# Mutating an antibody Fv against a nuclear transport factor 2 family protein

A surface that mixes hydrophobic side chains, exposed backbone and charges of both signs poses an awkward chemical problem: a binder has to cover the greasy parts while replacing the water it strips from the polar ones. The site here was such a surface, on a nuclear transport factor 2 family protein from Actinomycetes. All structures and binding effects below were computed rather than measured, and they may be mistaken.

Target sequence: MPAAGVRRVADQYVTLMRAGRLDALDALMAPDVVRVAPLETGGDPVERRGTAQIVANADRLLADVEINAVDVDPPLLDDDRFAVRFRFDQTHTPTGARSSTTKLSLYTVTDGLISREEVFYYDAPQAVST

Starting Fv: VH: QVQLQESGPGLVKPSETLSLTCTVSGFSLNSNELHWVRQAPGKGLEWLGVIDYDGDTKYNTPFTSRLTISVDTSKNQFSLKLSSVTAADTAVYYCARQVFGGRLHWGQGTLVTVSS VL: EIVLTQSPDFQSVTPKEKVTITCRASQSVSFGLHWYQQKPDQSPKLLIKHASSLESGIPSRFSGSGSGTDFTLTINSLEAEDAATYYCQQSYTDLRTFGQGTKLEIK

The two are predicted to dock like this:
């Protein structure tokens, strides 16, 4: 059984992601939110702390990428967490190459805000990793 | 790639309805929002409203009674209708696509003059 | 409605000078603040996204900083082609808004 605040946060998050409103997501994030995204760099899992680092990294990863479409699955809820699978249809702008990237993210909710995201890519990300 | 092209009449008479179309060429984008923004001569940018591909709209408050934004997904076209125009509605009208990440990429703009 | 107030409205500037433009939001927009450059008879061009991220293809003399309510666009070593009108824009809320603009002219 998910806590009531978890359902509200998960539903709002999915709505904003479907709309591509990354800059509005900050309202759902704790100030000290942690994002763990293995394979986004060439080393050990990389933690980013705080919304400023998370946004800067998203802008870096999307610098050479145009998102053609995003499919966001309904959230899977359990206790203080929710999971979302994303499918991105994207074009690498320097080459024009089109590809699909799938990731699963697991979110932890604390006091009604996202406090942690753990990212699991199905395949090594191409345009998202560097 | 994805391009935005505004089209419509350059001249509209006072009290009539201004009608514009924005054609999005390239791939159909599921997560796109399309915005209308205008700029009166010598003035700043004024956000008018937004529509998503599902047809959900949000309008800037002064325009809620006169503005209609609509979408024809089969043609990748977005439309703006502004009723009861006056000379104050003379402006360059832009459509703009919201890029994933919340920022805008703009069409070329089209000047609409309201004059008798 | 979130009101964005830019300062100054107008500035006459000398080439190679460092120029600073500010944008103050009436309430927090977190990092959902973007900067656009507009030259006469052209569409606005994105310079800075999310307060501080430089758009691809924009010269490194442009930089942005701030979060919440206070934001700054900086042009280090101004060039003649930087004469333009600059706008901040917030997309944090459903109702998007623009600052009133800052016009830079070369002396």

HC and LC denote the binder's heavy and light chains, each numbered sequentially. In the starting model, HC F100 lay against target M17, G20, L22, I67, V70 and F88, while the light chain made polar contacts with target R21, D23, D26 and D59. Each variant was built on and compared with the current lead, initially this Fv.

## HC F100H + LC K49N + LC S56K

According to the prediction, these mutations made the binder far worse at holding the target. No reliable pose emerged. Histidine probably suited the hydrophobic patch under CDR-H3 poorly, but framework residue LC K49, which had rested against target D59, changed too. LC S56 had no stable contact to lose.

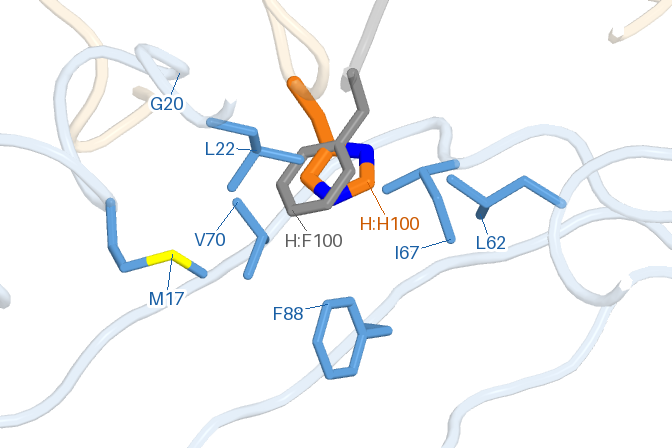
HC F100H, with the old side chain in gray, the new one in orange, and target residues including M17, L22, I67 and F88 in blue. In every panel, a dashed line is a polar contact in that particular model; the description keeps to bonds found in a majority of the models.

## HC Q98N + HC V99L + LC F31D

This combination was a large predicted setback, and the complex could not be modelled with confidence. HC Q98 and V99 in CDR-H3 had only grazed the region of target G20. LC F31 in CDR-L1 had covered target A52, and an aspartate may have been unwelcome so near target D23 and D26.

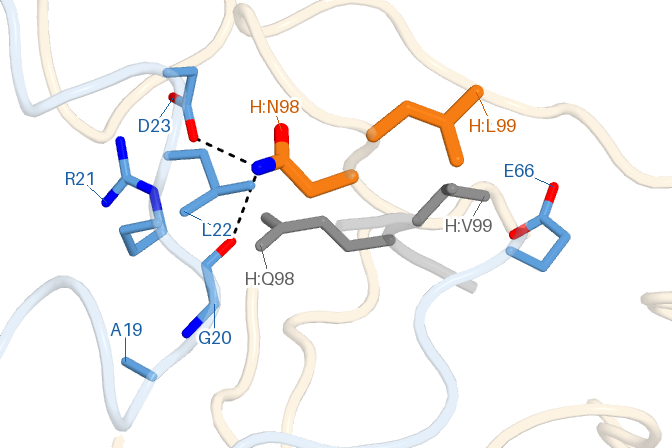
HC Q98N + HC V99L near target A19, G20 and R21.

## HC G101W + LC F31L + LC S53Y

Here the mutations sharply lowered predicted binding, leaving the pose uncertain. HC G101 had made a backbone-to-backbone hydrogen bond with target G20, a close approach that tryptophan might obstruct. The variant also replaced the LC F31 ring on target A52 and the LC S53 hydroxyl bonded to target D59, so the cause was ambiguous.

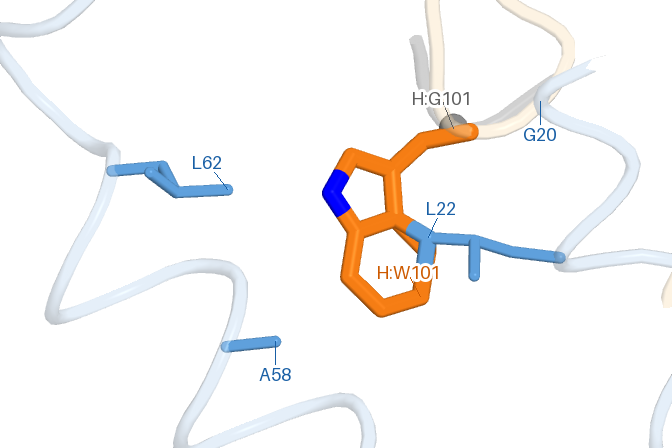
HC G101W with target G20, L22, A58 and L62.

## HC Q98N + LC F31Y + LC S91G

Modelled with the target, this variant seemed a far weaker binder. Glycine removed the CDR-L3 hydroxyl that had bonded to target D23, tyrosine added polarity beside target A52, and asparagine shortened an HC side chain that had made little contact. Without a trustworthy pose, their effects could not be traced.

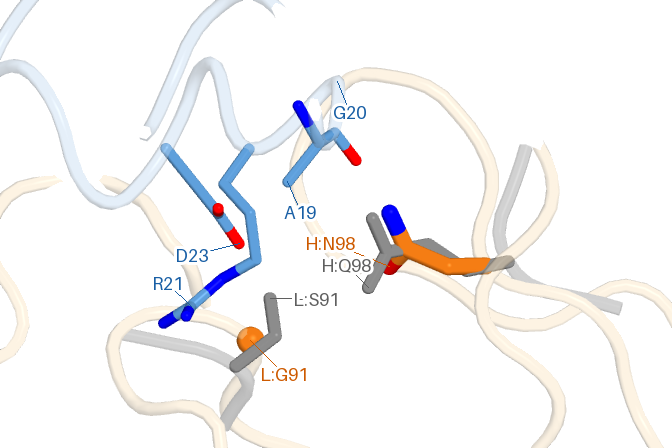
LC S91G + HC Q98N laid onto the earlier design's pose, with target A19, G20, R21 and D23.

## HC S31N + LC S53E + LC Y92F

With these mutations applied, binding was expected to be greatly reduced. The model gave no dependable placement. LC S53 had hydrogen-bonded to target D59, so a glutamate there plausibly brought repulsion. HC S31 had only brushed target R18, A19 and V70, while LC Y92 had leaned on target A27.

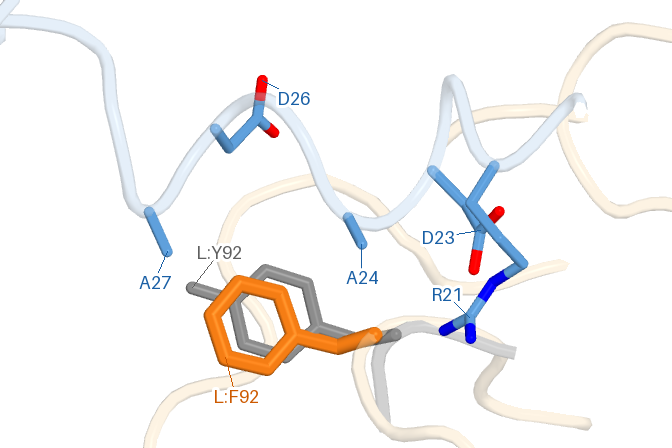
LC Y92F near target R21, A24 and A27.

## HC F100W + HC G101H + LC Y92L

The prediction had this variant holding the target far less well, with no settled pose. Enlarging adjacent CDR-H3 residues may have overfilled the hydrophobic patch and disturbed the backbone bond to target G20. The LC ring against target A27 was lost as well.

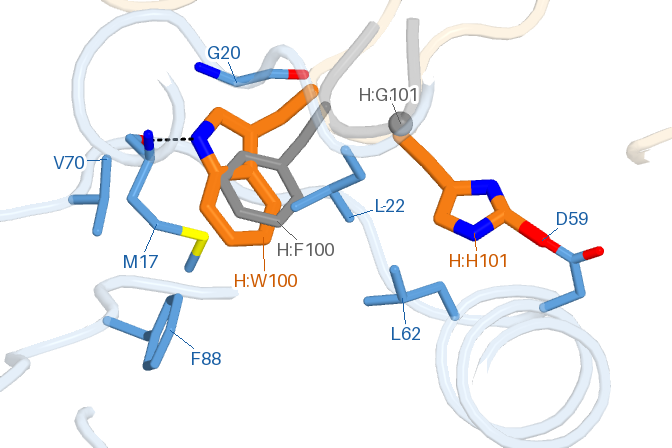
HC F100W + HC G101H with target M17, G20, L22, V70 and F88.

## LC F31Y + LC S91G + LC T93I

The computed verdict on this trio was a major setback. LC Y31 still met target A52, and LC G91 and I93 kept their backbone bonds to target R21. The serine's hydrogen bond to target D23 disappeared, but the contacts did not clearly explain so large a drop.

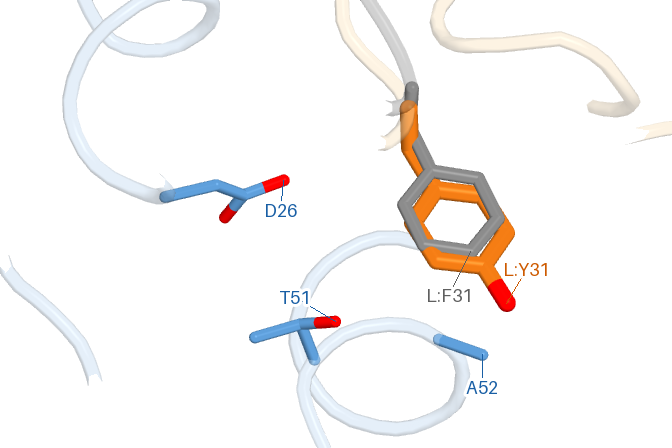
LC F31Y with target D26, T51 and A52.

## HC R103N

Here HC R103N raised predicted binding, and the variant became the current lead. Neither arginine nor asparagine at this CDR-H3 position touched the target consistently, but LC F31 gained packing against target D23, D26 and V55. The effect was presumably indirect: removing a long, charged side chain may have let the neighbouring loops settle differently.

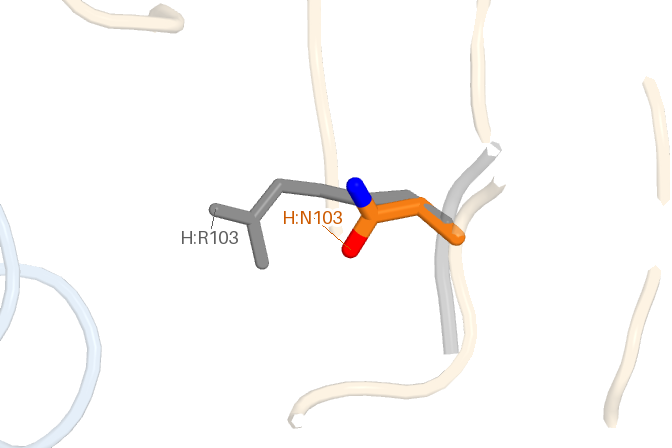
HC R103N, with no target residue close enough to be drawn.

## LC S56I

In the modelled complex, the LC S56I variant seemed about the same as a binder, and it was not kept. This CDR-L2 serine had skimmed target A63, and isoleucine merely skimmed A63 and D64. The extra hydrophobic surface apparently found little to bury itself against.

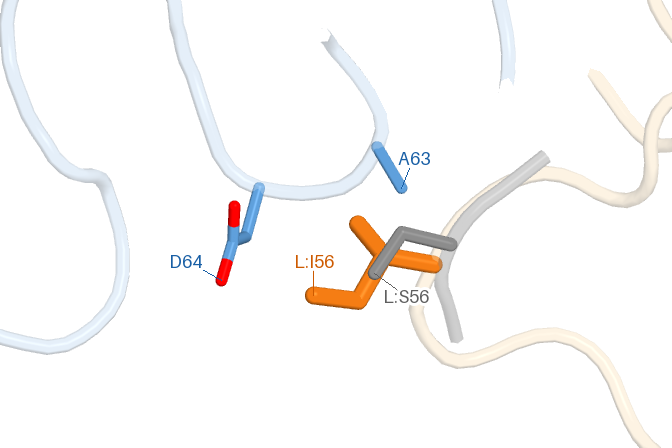
LC S56I beside target A63 and D64.

## HC E33D + LC H34R + LC S56R

With these mutations, predicted binding was enhanced, and all were carried into the current lead. LC R34 in CDR-L1 turned a hydrogen bond with target D23 into a salt bridge, and the long LC R56 reached the backbone of target L62 and A63 with hydrogen bonds. LC H50 and S91 also gained packing.

There were costs. The shorter HC D33 in CDR-H1 drew back from target A19, HC R97 lost its salt bridge to target E66, HC Q98 its bond to target A19, and HC F100 its contact with target L22. The light-chain gains may have outweighed these, though no mutation was isolated.

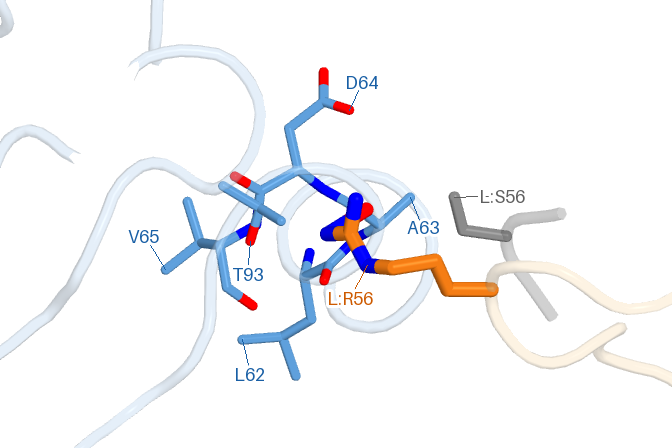
LC S56R with target L62, A63, D64, V65 and T93.

## HC S31G + HC G101E + LC H50D

By the prediction, this set left the binder much worse at holding the target, and its pose was unresolved. LC H50 in CDR-L2 had lain against target L22, D23 and V55 and bonded to D59, so aspartate probably met like charges. HC G101E added another acid at the close approach to target G20, and HC S31G replaced a residue bonded to the backbone of target V70.

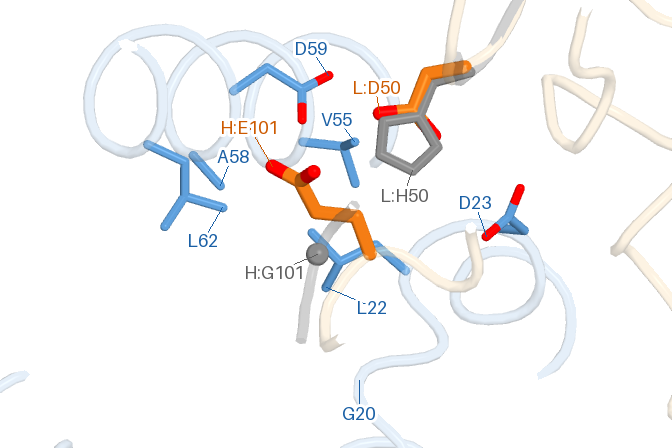
LC H50D + HC G101E laid onto the earlier design's pose, with target G20, L22, D23, V55 and D59.

## HC S28E + HC S31E + LC S30Y

These mutations amounted to a predicted setback. Neither CDR-H1 glutamate held a contact, whereas HC S28 had grazed target N68 and HC S31 had bonded to target V70. LC Y30 packed against target D26 and A27 but lacked the serine's hydrogen bond to D26. New hydrogen bonds elsewhere apparently did not compensate, and LC S91 and T93 lost their backbone bonds to target R21.

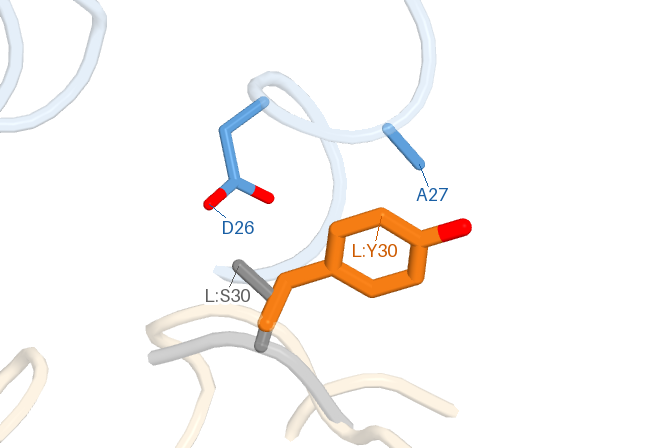
LC S30Y beside target D26 and A27.

## HC D33W + LC R56S + LC Y92P

Here computed binding fell steeply. HC W33 gained packing on target A19 and G20, but LC S56 lost the arginine's bonds to the target backbone, and LC P92 only brushed target A24 where tyrosine had covered A27. The pose shifted, restoring some heavy-chain contacts while taking HC F100 off target M17 and LC F31 off target A52. Tryptophan's bulk or proline's rigid backbone could have driven the movement.

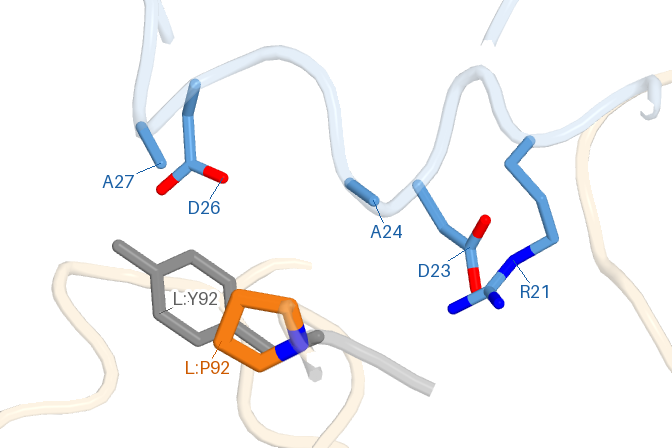
LC Y92P near target R21, A24 and A27.

## HC S28A + LC G32E + LC H50L

This variant appeared, as modelled, to be a much weaker binder, and it had no convincing pose. LC G32 had sat just within reach of target D23, an unpromising place for another carboxylate, and leucine could not reproduce the hydrogen bond from LC H50 to target D59. HC S28 had hardly met target N68.

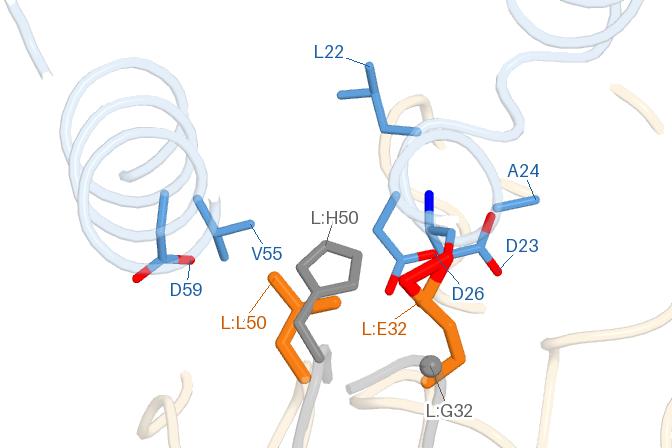
LC H50L + LC G32E with target L22, D23, D26, V55 and D59.

## HC Y53F + LC Y92Q + LC D94N

With this set in place, predicted binding was heavily reduced. HC F53 in CDR-H2 lost the tyrosine's packing on target R18, and LC Q92 made only glancing contacts in place of the ring on target A27. LC N94 still hydrogen-bonded to target R21 but could not form a salt bridge. LC S91 and R96 also lost contacts with R21, suggesting a looser grip on that arginine despite gains in CDR-H3.

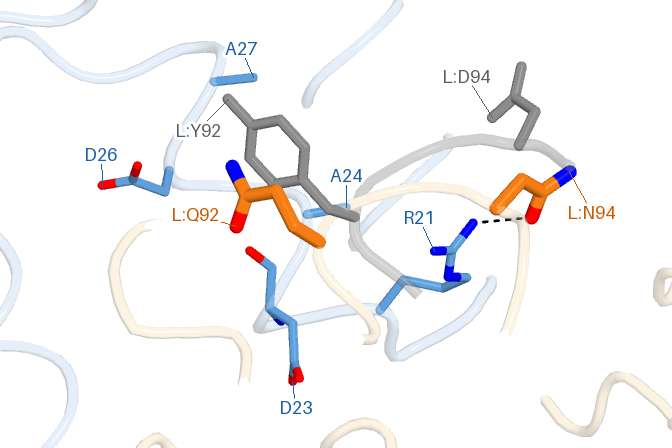
LC Y92Q + LC D94N near target R21, A24 and A27.

## HC D33E + LC R34H + LC S91G

According to the prediction, these mutations made the binder better at holding the target, and the variant became the current lead. Two were reversions: HC E33 again rested on target A19, and LC H34 hydrogen-bonded to and packed against target D23 in place of the salt bridge. LC G91 gave up packing on D23 but kept its backbone bond to target R21.

HC Q98 and F100 recovered their contacts with target A19 and L22, respectively, and HC G101 gained a backbone bond to target D23. Removing the serine may have made room around D23, although the reversions could equally account for the gain. LC S91G had earlier appeared in variants that fared badly, both carrying LC F31Y, so those losses may have reflected its partners or the older background.

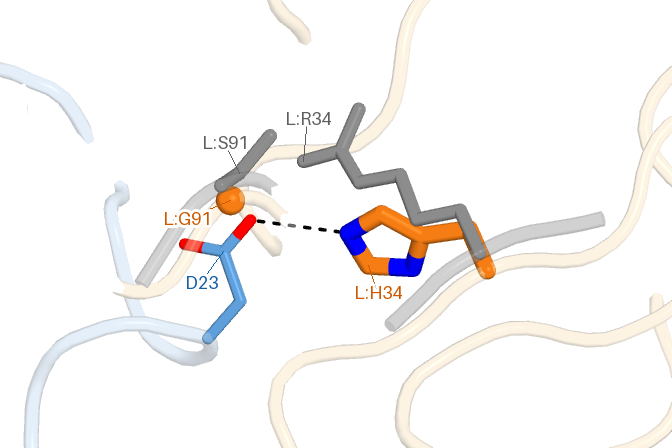
LC S91G + LC R34H beside target D23.

## HC E33G + LC H50I + LC R56W

The predicted result of this combination was a severe setback. HC G33 no longer reached target A19, and LC I50 kept only target L22, losing D23, V55 and the hydrogen bond to D59. LC W56 lay against target T93, as the arginine had, and added P94. The pose shifted and shed further contacts, perhaps because isoleucine offered the target's aspartates no polar partner.

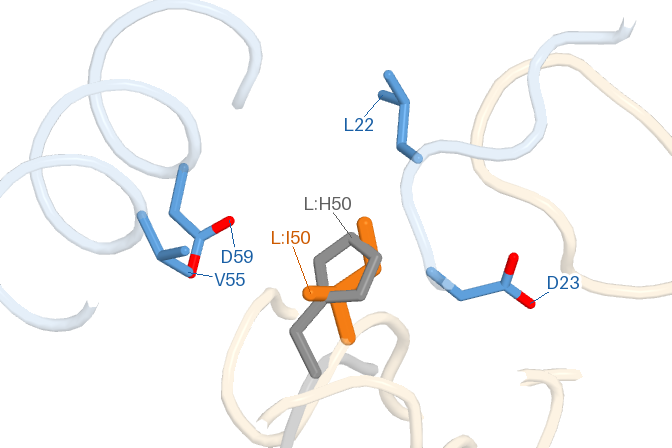
LC H50I with target L22, D23, V55 and D59.

## HC R103N + LC S56R + LC S91G and what this target wanted

The best design overall came from HC D33E + LC R34H + LC S91G, and differed from the start by HC R103N + LC S56R + LC S91G. It was predicted to be a far better binder than the starting Fv, with a confidently modelled interface.

Final Fv: VH: QVQLQESGPGLVKPSETLSLTCTVSGFSLNSNELHWVRQAPGKGLEWLGVIDYDGDTKYNTPFTSRLTISVDTSKNQFSLKLSSVTAADTAVYYCARQVFGGNLHWGQGTLVTVSS VL: EIVLTQSPDFQSVTPKEKVTITCRASQSVSFGLHWYQQKPDQSPKLLIKHASSLERGIPSRFSGSGSGTDFTLTINSLEAEDAATYYCQQGYTDLRTFGQGTKLEIK

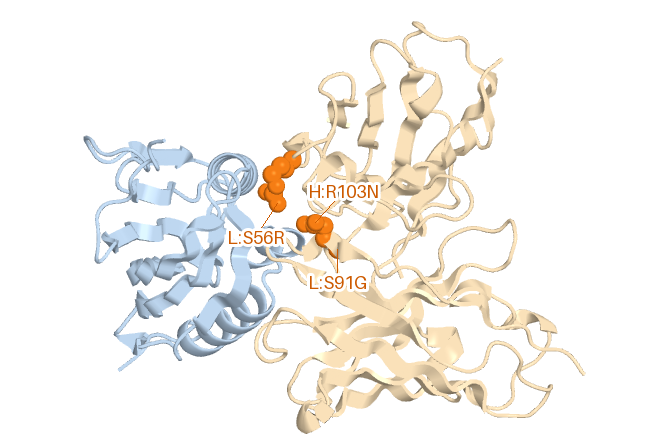
The final complex, with the target in pale blue, the binder in pale orange, and side chains that differ from the start as orange spheres.

The predictions favored a hydrophobic anchor surrounded by closely fitted polar contacts. Phenylalanine at HC 100 covered target M17, L22, L62, I67, V70 and F88, while glycines at HC 101 and 102 brought the backbone up to target G20. Aromatic LC F31 and Y92 covered the helical surfaces around target A52 and A27. The target's acids were met by compact hydrogen-bond donors: LC H34 for D23, LC S30 for D26, and LC H50 and S53 for D59. Target R21 was held by the CDR-L3 backbone and the carboxylate of LC D94.

Asparagine at HC 103 was the only mutation favored on its own; arginine at LC 56 and glycine at LC 91 arrived in combinations. The predictions disfavored variants that altered or crowded HC F100 and G101, placed acids near the target's aspartates, replaced LC F31, H50 or Y92, or neutralized LC D94. Since each of those variants carried several mutations, these cautions applied more firmly to the combinations than to any single residue.